The target was a chorismate-binding protein from Desulfurococcaceae, or possibly one domain of it. Its site was a surface of strands and adjoining loops, where aromatic and methionine side chains lay among many lysines and arginines.

The target sequence: MVSGLKCPYCGFEGELPKIKQWKMRWYTVEMLECPKCHGRVNHYYGTTPTGKKSDFYFRIGRRKK

The starting binder, an antibody Fv: VH: QVQLVQSGAEVKKPGSSVKVSCKASGGTYLRFLISWVRQAPGQGLEWMGWILDGHIFANYAQKFQGRVIITADESSNTAYMELNSLKSEDTAVYYCAKSPVRYVVYKVYDVYLESDIWGQGTMVTVSS VL: DIVLTQTPLSLPVSLGDQASISCRSSQSVSEDDDFDDPHWYLQKPGQSPKLLIYKDKELYSGVPDRFSGSGSGTDFTLKISRVEAEDLGVYFCSQEDDQLLLTFGAGTKLELK

Predicted structure:
Amino acid sequence: MVSGLKCPYCGFEGELPKIKQWKMRWYTVEMLECPKCHGRVNHYYGTTPTGKKSDFYFRIGRRKK
Amino acid sequence: QVQLVQSGAEVKKPGSSVKVSCKASGGTYLRFLISWVRQAPGQGLEWMGWILDGHIFANYAQKFQGRVIITADESSNTAYMELNSLKSEDTAVYYCAKSPVRYVVYKVYDVYLESDIWGQGTMVTVSS
Amino acid sequence: DIVLTQTPLSLPVSLGDQASISCRSSQSVSEDDDFDDPHWYLQKPGQSPKLLIYKDKELYSGVPDRFSGSGSGTDFTLKISRVEAEDLGVYFCSQEDDQLLLTFGAGTKLELK
Repeated sequence: MVSGLKCPYCGFEGELPKIKQWKMRWYTVEMLECPKCHGRVNHYYGTTPTGKKSDFYFRIGRRKK
Repeated sequence: QVQLVQSGAEVKKPGSSVKVSCKASGGTYLRFLISWVRQAPGQGLEWMGWILDGHIFANYAQKFQGRVIITADESSNTAYMELNSLKSEDTAVYYCAKSPVRYVVYKVYDVYLESDIWGQGTMVTVSS
Repeated sequence: DIVLTQTPLSLPVSLGDQASISCRSSQSVSEDDDFDDPHWYLQKPGQSPKLLIYKDKELYSGVPDRFSGSGSGTDFTLKISRVEAEDLGVYFCSQEDDQLLLTFGAGTKLELK
């Protein structure tokens, strides 16, 4: 399923597979890995108790030089 | 250059709460990730949690879950750490520290948790 | 939780000595990932900590090249090729896991003998 996010490392257009998932308070965190360059991002999404939605990504992978 | 300026020293009784502020000023107006780290007298550094500026999103060390509240006010460029149910072992210098956050594209950020800028520290003394 | 073990806890030196400080992690975050590389800080007496080395063994701006980081997996080392008076203080390693939880080592005090 396409989420609308291009790989923020290499620009790959397509679904970024989830390799790991966990909870952080009221958020779900999904670690995604680009199938082309193997770059990793964490997707943070959820709704706070006050009804505010958050939906953002951290680039987490450390790449070899 | 960014500077972090913390609120002044506090003396508290056991069972009370403390709220320490950390104001960012100067330099480039960058999006911040602010960590709170404490140091008991003669002891090492202990990470408490961080908050991403501009979001109600804080990540806490398990030891402090339920006692610590980390917040931020974007309009004043200030982060806060509130520690509840104080005990004598909470006597420490409390630091705020900034980690770099770089905008990449819409909703995507680079975060590295090295703390490159530290506040001056806030001494909190808990005594009866 | 990750536990970082620093050795030695105290390292007495003479100026001009080479110094080595060890940081060992209780677990690796990933077998094939460089997430494990620590950050290194110096806290001089009466001061806030200052960043020396961050991930991938990079020297922070203004840090002299007598400092270097090495190691991989769970074992990491900070080296100072020739200790100067300004290098005295307490050295801390720090590491984040893949959930962005941070841990500090207990510190290594570099002091004159």

HC and LC mark the binder's heavy and light chains, each numbered sequentially, and residues with neither label belong to the target. All structures were predicted, and each mutation's effect was judged from the computed interface, with nothing measured.

At the outset, the third HC loop paired its backbone with the target strand carrying Tyr57 and Arg59. The second HC loop rested on a hydrophobic patch around Met24 and Phe58, while the LC reached Lys20, Trp22 and the basic tail. Each step began from the best design so far, the parent sequence.

The first step put glutamate in place of HC Val104, which lay against target Arg59. Predicted binding was sharply reduced, and valine stayed. The glutamate only grazed Arg59, and HC Asp110 also lost its packing there. An opposite charge apparently could not make up for a close nonpolar fit along the arginine.

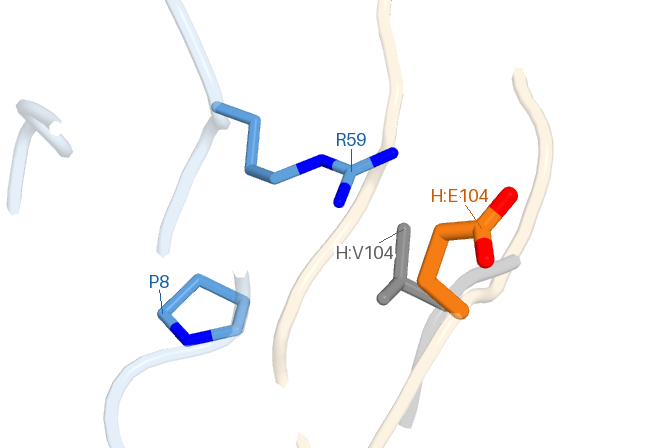
Glutamate (orange) in place of HC Val104 (gray), with target Pro8 and Arg59 in blue. Dashes in these pictures mark polar contacts in a single prediction; the discussion ignores those that don't recur across predictions.

Next came tyrosine in place of LC Asp98, which formed a salt bridge with target Lys20, touched Met31 and had a backbone hydrogen bond to Asn42. The design ranked higher and became the parent sequence. Tyrosine kept the hydrogen bond and lay against Lys20, Trp22 and Met31, so a broad ring probably suited this largely nonpolar surface better than a small acid. Elsewhere, HC Ala58 gained a backbone hydrogen bond to target Arg25, while LC contacts with Ile60 and Gly61 fell away.

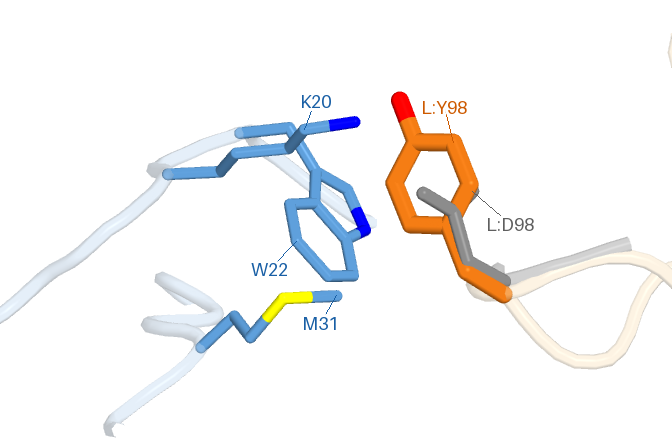
Tyrosine in place of LC Asp98, with target Lys20, Trp22 and Met31.

Threonine was then tried in place of LC Phe35, a first-loop residue now without a stable partner. Predicted binding was essentially unchanged, and the mutation was not kept. Threonine just brushed target Gly61, and the ring it replaced had probably contributed little.

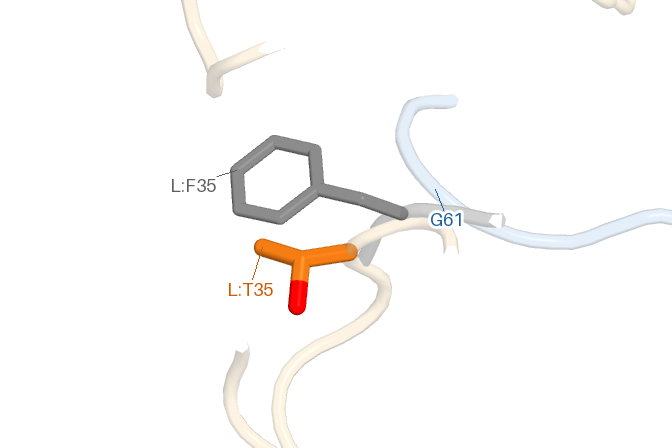
Threonine in place of LC Phe35, with target Gly61.

The fourth step combined isoleucine in place of HC Leu52, threonine in place of HC Asn59 and phenylalanine in place of HC Tyr112. The leucine had touched target Phe58, the asparagine Met24, and the tyrosine nothing consistently. The design ranked about level, so the parent sequence stood. Isoleucine and threonine kept the same partners, suggesting some tolerance for similarly sized side chains. Phenylalanine reached target Arg63, while the bond to Arg25 was lost.

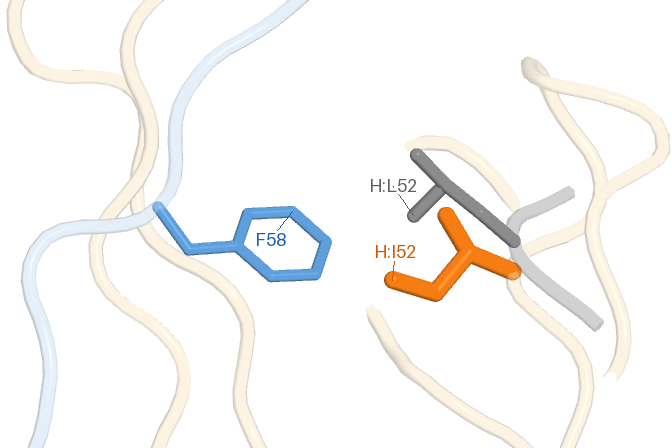
Isoleucine in place of HC Leu52, with target Phe58.

Then glutamate went in place of LC Asp34, which skimmed Arg63 and Lys64 in the target's tail. The ranking hardly moved, and aspartate remained. The longer acid made the same glancing contacts, so its extra reach seemed to add nothing.

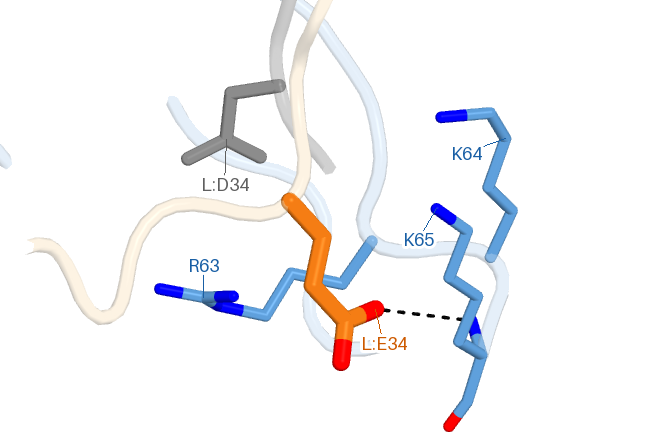
Glutamate in place of LC Asp34, with target Arg63, Lys64 and Lys65 and the old binder overlaid on the new pose.

The sixth step brought alanine in place of HC Phe57, histidine in place of HC Tyr112 and tyrosine in place of LC Phe35. Of these, only HC Phe57 had been engaged, covering target Met24, Tyr27, Tyr44, Phe56 and Phe58. Predicted binding stayed about the same, and nothing was carried forward. Alanine retained only Phe56, and the other new residues found no lasting partners. HC Trp50 and HC Ile56 settled against target Phe58 and Phe56 respectively, perhaps compensating for the missing ring.

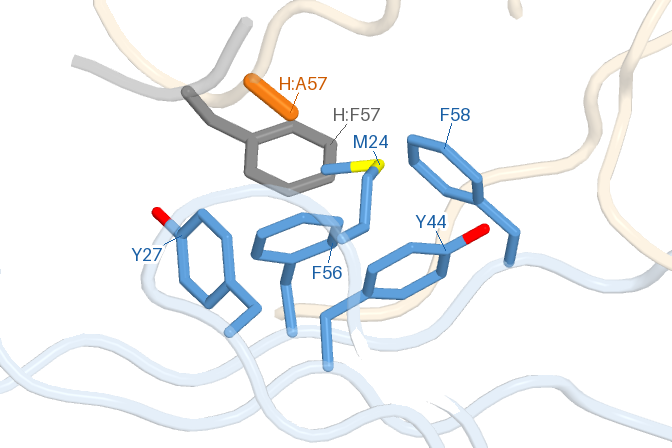
Alanine in place of HC Phe57, with target Met24, Tyr27, Tyr44, Phe56 and Phe58.

In the third HC loop, glycine was put in place of HC Lys107, which had a salt bridge to target Asp55 and a backbone pairing with Tyr57. This ranked far lower and was discarded. The backbone bond survived, but the salt bridge was gone. Losing that charge pair was the likely cost, and glycine may also have loosened the loop.

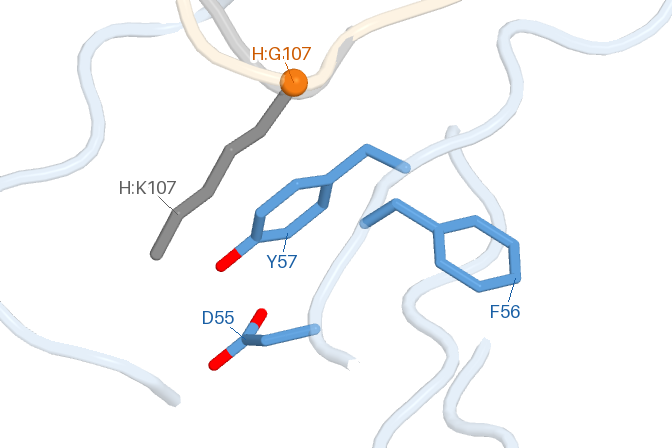
Glycine in place of HC Lys107, with target Asp55, Phe56 and Tyr57.

Further along that loop came glutamate in place of HC Asp110, which rested against target Arg59 in a salt bridge. Predicted binding was reduced, so aspartate stayed. Glutamate kept both the packing and the bridge, leaving the drop unexplained by contacts. The shorter acid may simply have fitted the spacing better.

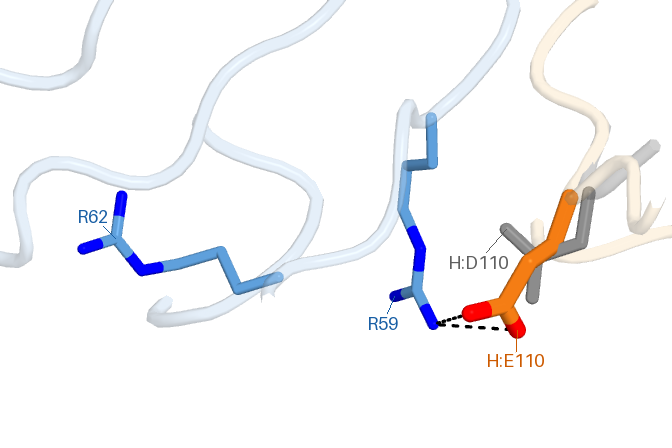
Glutamate in place of HC Asp110, with target Arg59 and Arg62.

The ninth step set lysine in place of HC Asp110, glutamine in place of LC Asp36 and valine in place of LC Tyr98. The HC aspartate had paired with target Arg59, the LC aspartate had no regular partner, and the tyrosine had covered Lys20, Trp22 and Met31. The combination ranked lower and was dropped. Lysine still touched Arg59 but could not form a salt bridge, and valine kept only Met31 and the backbone bond to Asn42. Either loss could have been responsible.

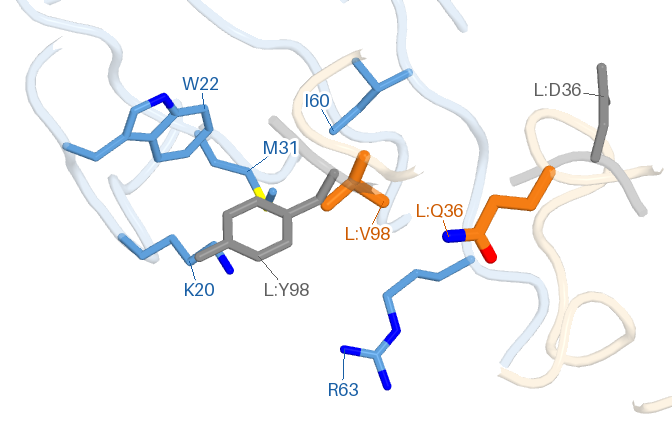
Valine in place of LC Tyr98 and glutamine in place of LC Asp36, with target Lys20, Trp22, Met31, Ile60 and Arg63.

The following step used glutamate in place of HC Ile56, glutamate in place of LC Phe35 and lysine in place of LC Gln99. The isoleucine had touched target Lys52 and made a backbone hydrogen bond to Tyr27, the phenylalanine had been unengaged, and the glutamine had leaned on Trp22. Predicted binding was improved, and all three mutations entered the parent sequence. HC Glu56 hydrogen-bonded to target Thr50, LC Glu35 met Gly61 and bonded to the backbone of Arg62, and LC Lys99 stayed on Trp22. Acids able to accept hydrogen bonds plausibly suited these basic edges, although no mutation could be credited individually.

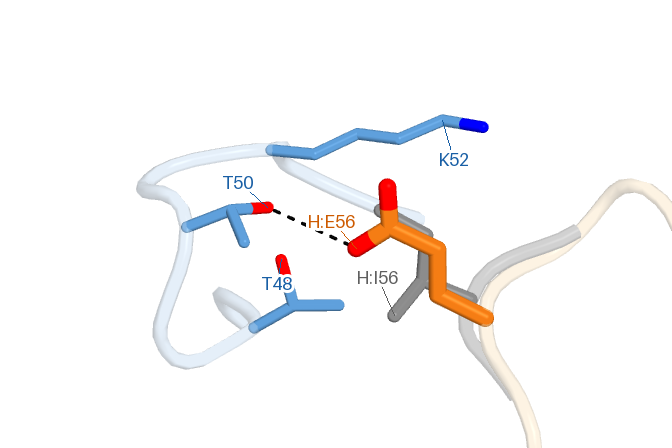
Glutamate in place of HC Ile56, with target Thr48, Thr50 and Lys52.

From there came valine in place of HC Ala58, leucine in place of HC Val104 and leucine in place of LC Asp34. The alanine had a backbone bond to target Arg25, the original valine lay on Arg59, and the aspartate had no firm contact. The design ranked lower and was set aside. HC Val58 lost the bond and only grazed Met24 and Arg25, while LC Leu34 reached Ile60. HC Leu104 held Arg59, but HC Val108 slipped off it. Added bulk at either HC position may have disturbed the fit.

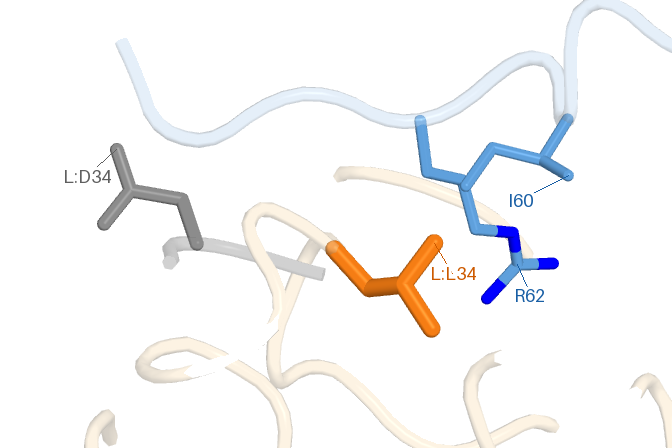
Leucine in place of LC Asp34, with target Ile60 and Arg62 and the old binder overlaid on the new pose.

The twelfth step joined serine in place of HC Leu30, leucine in place of LC Asp34 and phenylalanine in place of LC Tyr60, all loop residues without persistent target contacts. Predicted binding was about unchanged, and the parent sequence was retained. Only LC Leu34 found a partner, target Ile60, and LC Glu35 lost its contact with Gly61, possibly an even trade.

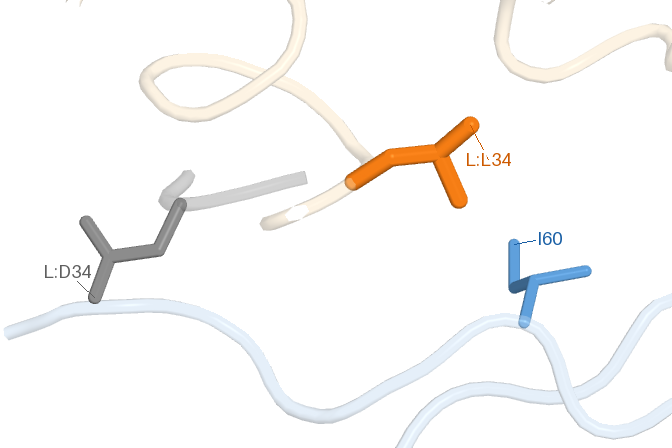
Leucine in place of LC Asp34, with target Ile60 and the old binder overlaid on the new pose.

Next were glycine in place of HC Lys107, threonine in place of HC Leu113 and leucine in place of LC Asp34. Only the lysine had been engaged, with target Asp55 and Tyr57. The result ranked lower and was not kept. Glycine retained just the backbone bond, threonine stayed unengaged, and LC Leu34 met Ile60. HC Val111 gained backbone bonds to target Arg59 and Gly61, but these gains apparently did not outweigh the missing salt bridge.

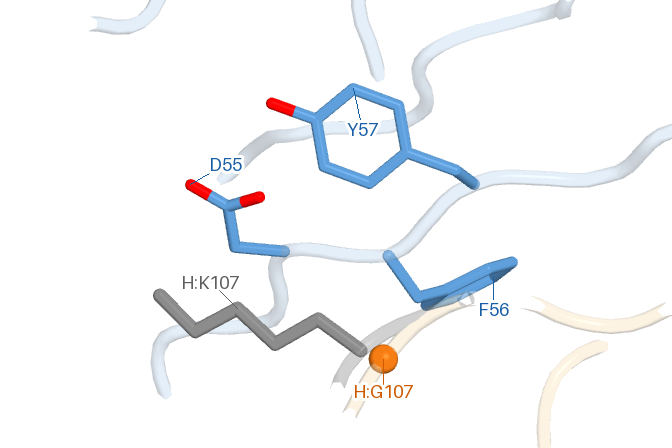
Glycine in place of HC Lys107, with target Asp55, Phe56 and Tyr57.

The fourteenth step put leucine in place of HC Phe57, tyrosine in place of HC Lys107 and glutamate in place of HC Asp110. The phenylalanine had covered the hydrophobic patch, and the charged residues had bridged to target Asp55 and Arg59. Predicted binding was greatly reduced, and the parent sequence stood. Leucine kept the ring's partners, tyrosine exchanged the Asp55 bridge for contact with Phe56, and glutamate kept its bridge, though the loop's packing around Arg59 fell away. The mutations at HC positions 107 and 110 seemed the likelier causes, given the earlier single changes there.

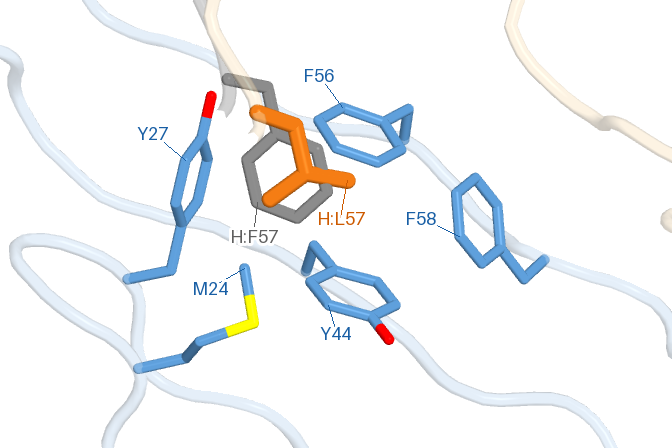
Leucine in place of HC Phe57, with target Met24, Tyr27, Tyr44, Phe56 and Phe58.

Another step placed phenylalanine in place of HC Asp110, serine in place of HC Tyr112 and glycine in place of HC Asp116. The first had paired with target Arg59, the second by now lay against Arg62 and Arg63, and the third had no stable partner. This variant ranked lower and was left behind. Phenylalanine touched Arg59 and Gly61 without a salt bridge, and neither serine nor glycine engaged the target. The lost charge pair and the lost tail contacts may both have mattered.

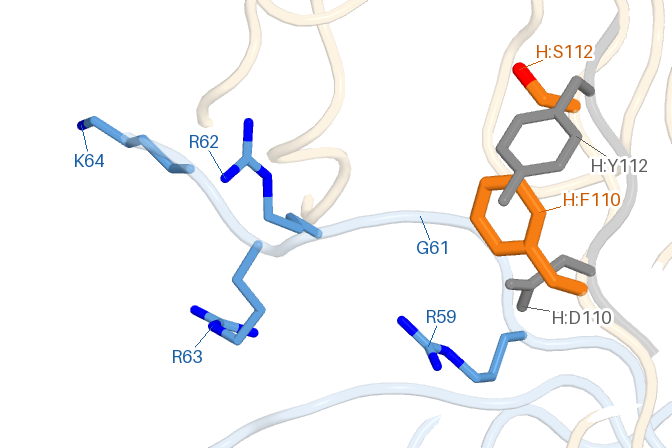
Phenylalanine in place of HC Asp110 and serine in place of HC Tyr112, with target Arg59 and Gly61 through Lys64.

Glycine was then tried alone in place of HC Lys107, which in this parent sequence still held target Asp55 and Tyr57. Predicted binding was steeply reduced, and lysine remained. Again the backbone bond persisted without the salt bridge, suggesting that strand pairing could not substitute for the side chain.

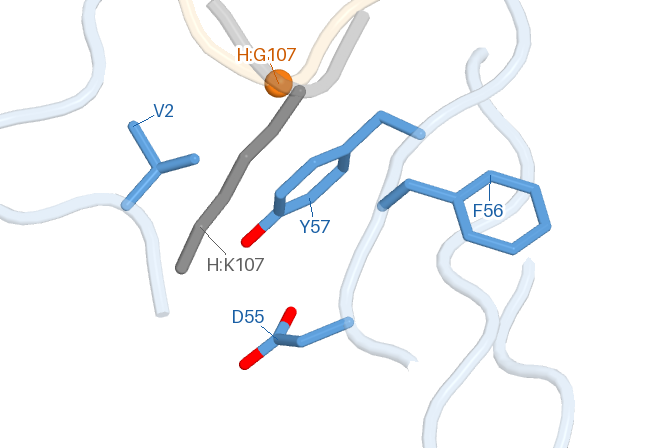
Glycine in place of HC Lys107, with target Val2, Asp55, Phe56 and Tyr57.

The best design was therefore the one from the tenth step, with glutamate in place of HC Ile56, glutamate in place of LC Phe35, tyrosine in place of LC Asp98 and lysine in place of LC Gln99. It ranked far higher than the start, and its interface was predicted with confidence.

Its sequence: VH: QVQLVQSGAEVKKPGSSVKVSCKASGGTYLRFLISWVRQAPGQGLEWMGWILDGHEFANYAQKFQGRVIITADESSNTAYMELNSLKSEDTAVYYCAKSPVRYVVYKVYDVYLESDIWGQGTMVTVSS VL: DIVLTQTPLSLPVSLGDQASISCRSSQSVSEDDDEDDPHWYLQKPGQSPKLLIYKDKELYSGVPDRFSGSGSGTDFTLKISRVEAEDLGVYFCSQEDYKLLLTFGAGTKLELK

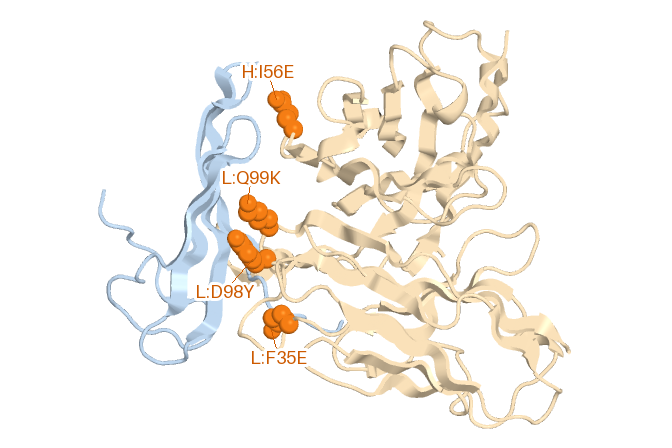
The final complex, with the target pale blue, the binder pale orange and the side chains that differ from the start as orange spheres.

So what did this target want? The predictions favored a third HC loop paired with the target strand through the backbones of HC Lys107 and HC Tyr109. Along it, they favored lysine at HC 107 for target Asp55, with a short acid at HC 110 and a compact nonpolar valine at HC 104 for Arg59. They preferred an aromatic ring at LC 98, over target Lys20, Trp22 and Met31. As a group, they also favored hydrogen-bonding glutamates at HC 56 and LC 35 with lysine at LC 99.

HC positions 52, 57 and 59 covered the hydrophobic patch but tolerated some substitution, as did LC 34 at the rim. What the predictions argued against was removing the lysine at HC 107, lengthening or giving up the acid at HC 110, putting an acid at HC 104 merely because an arginine lay nearby and, less certainly, adding bulk at HC 58 or HC 104.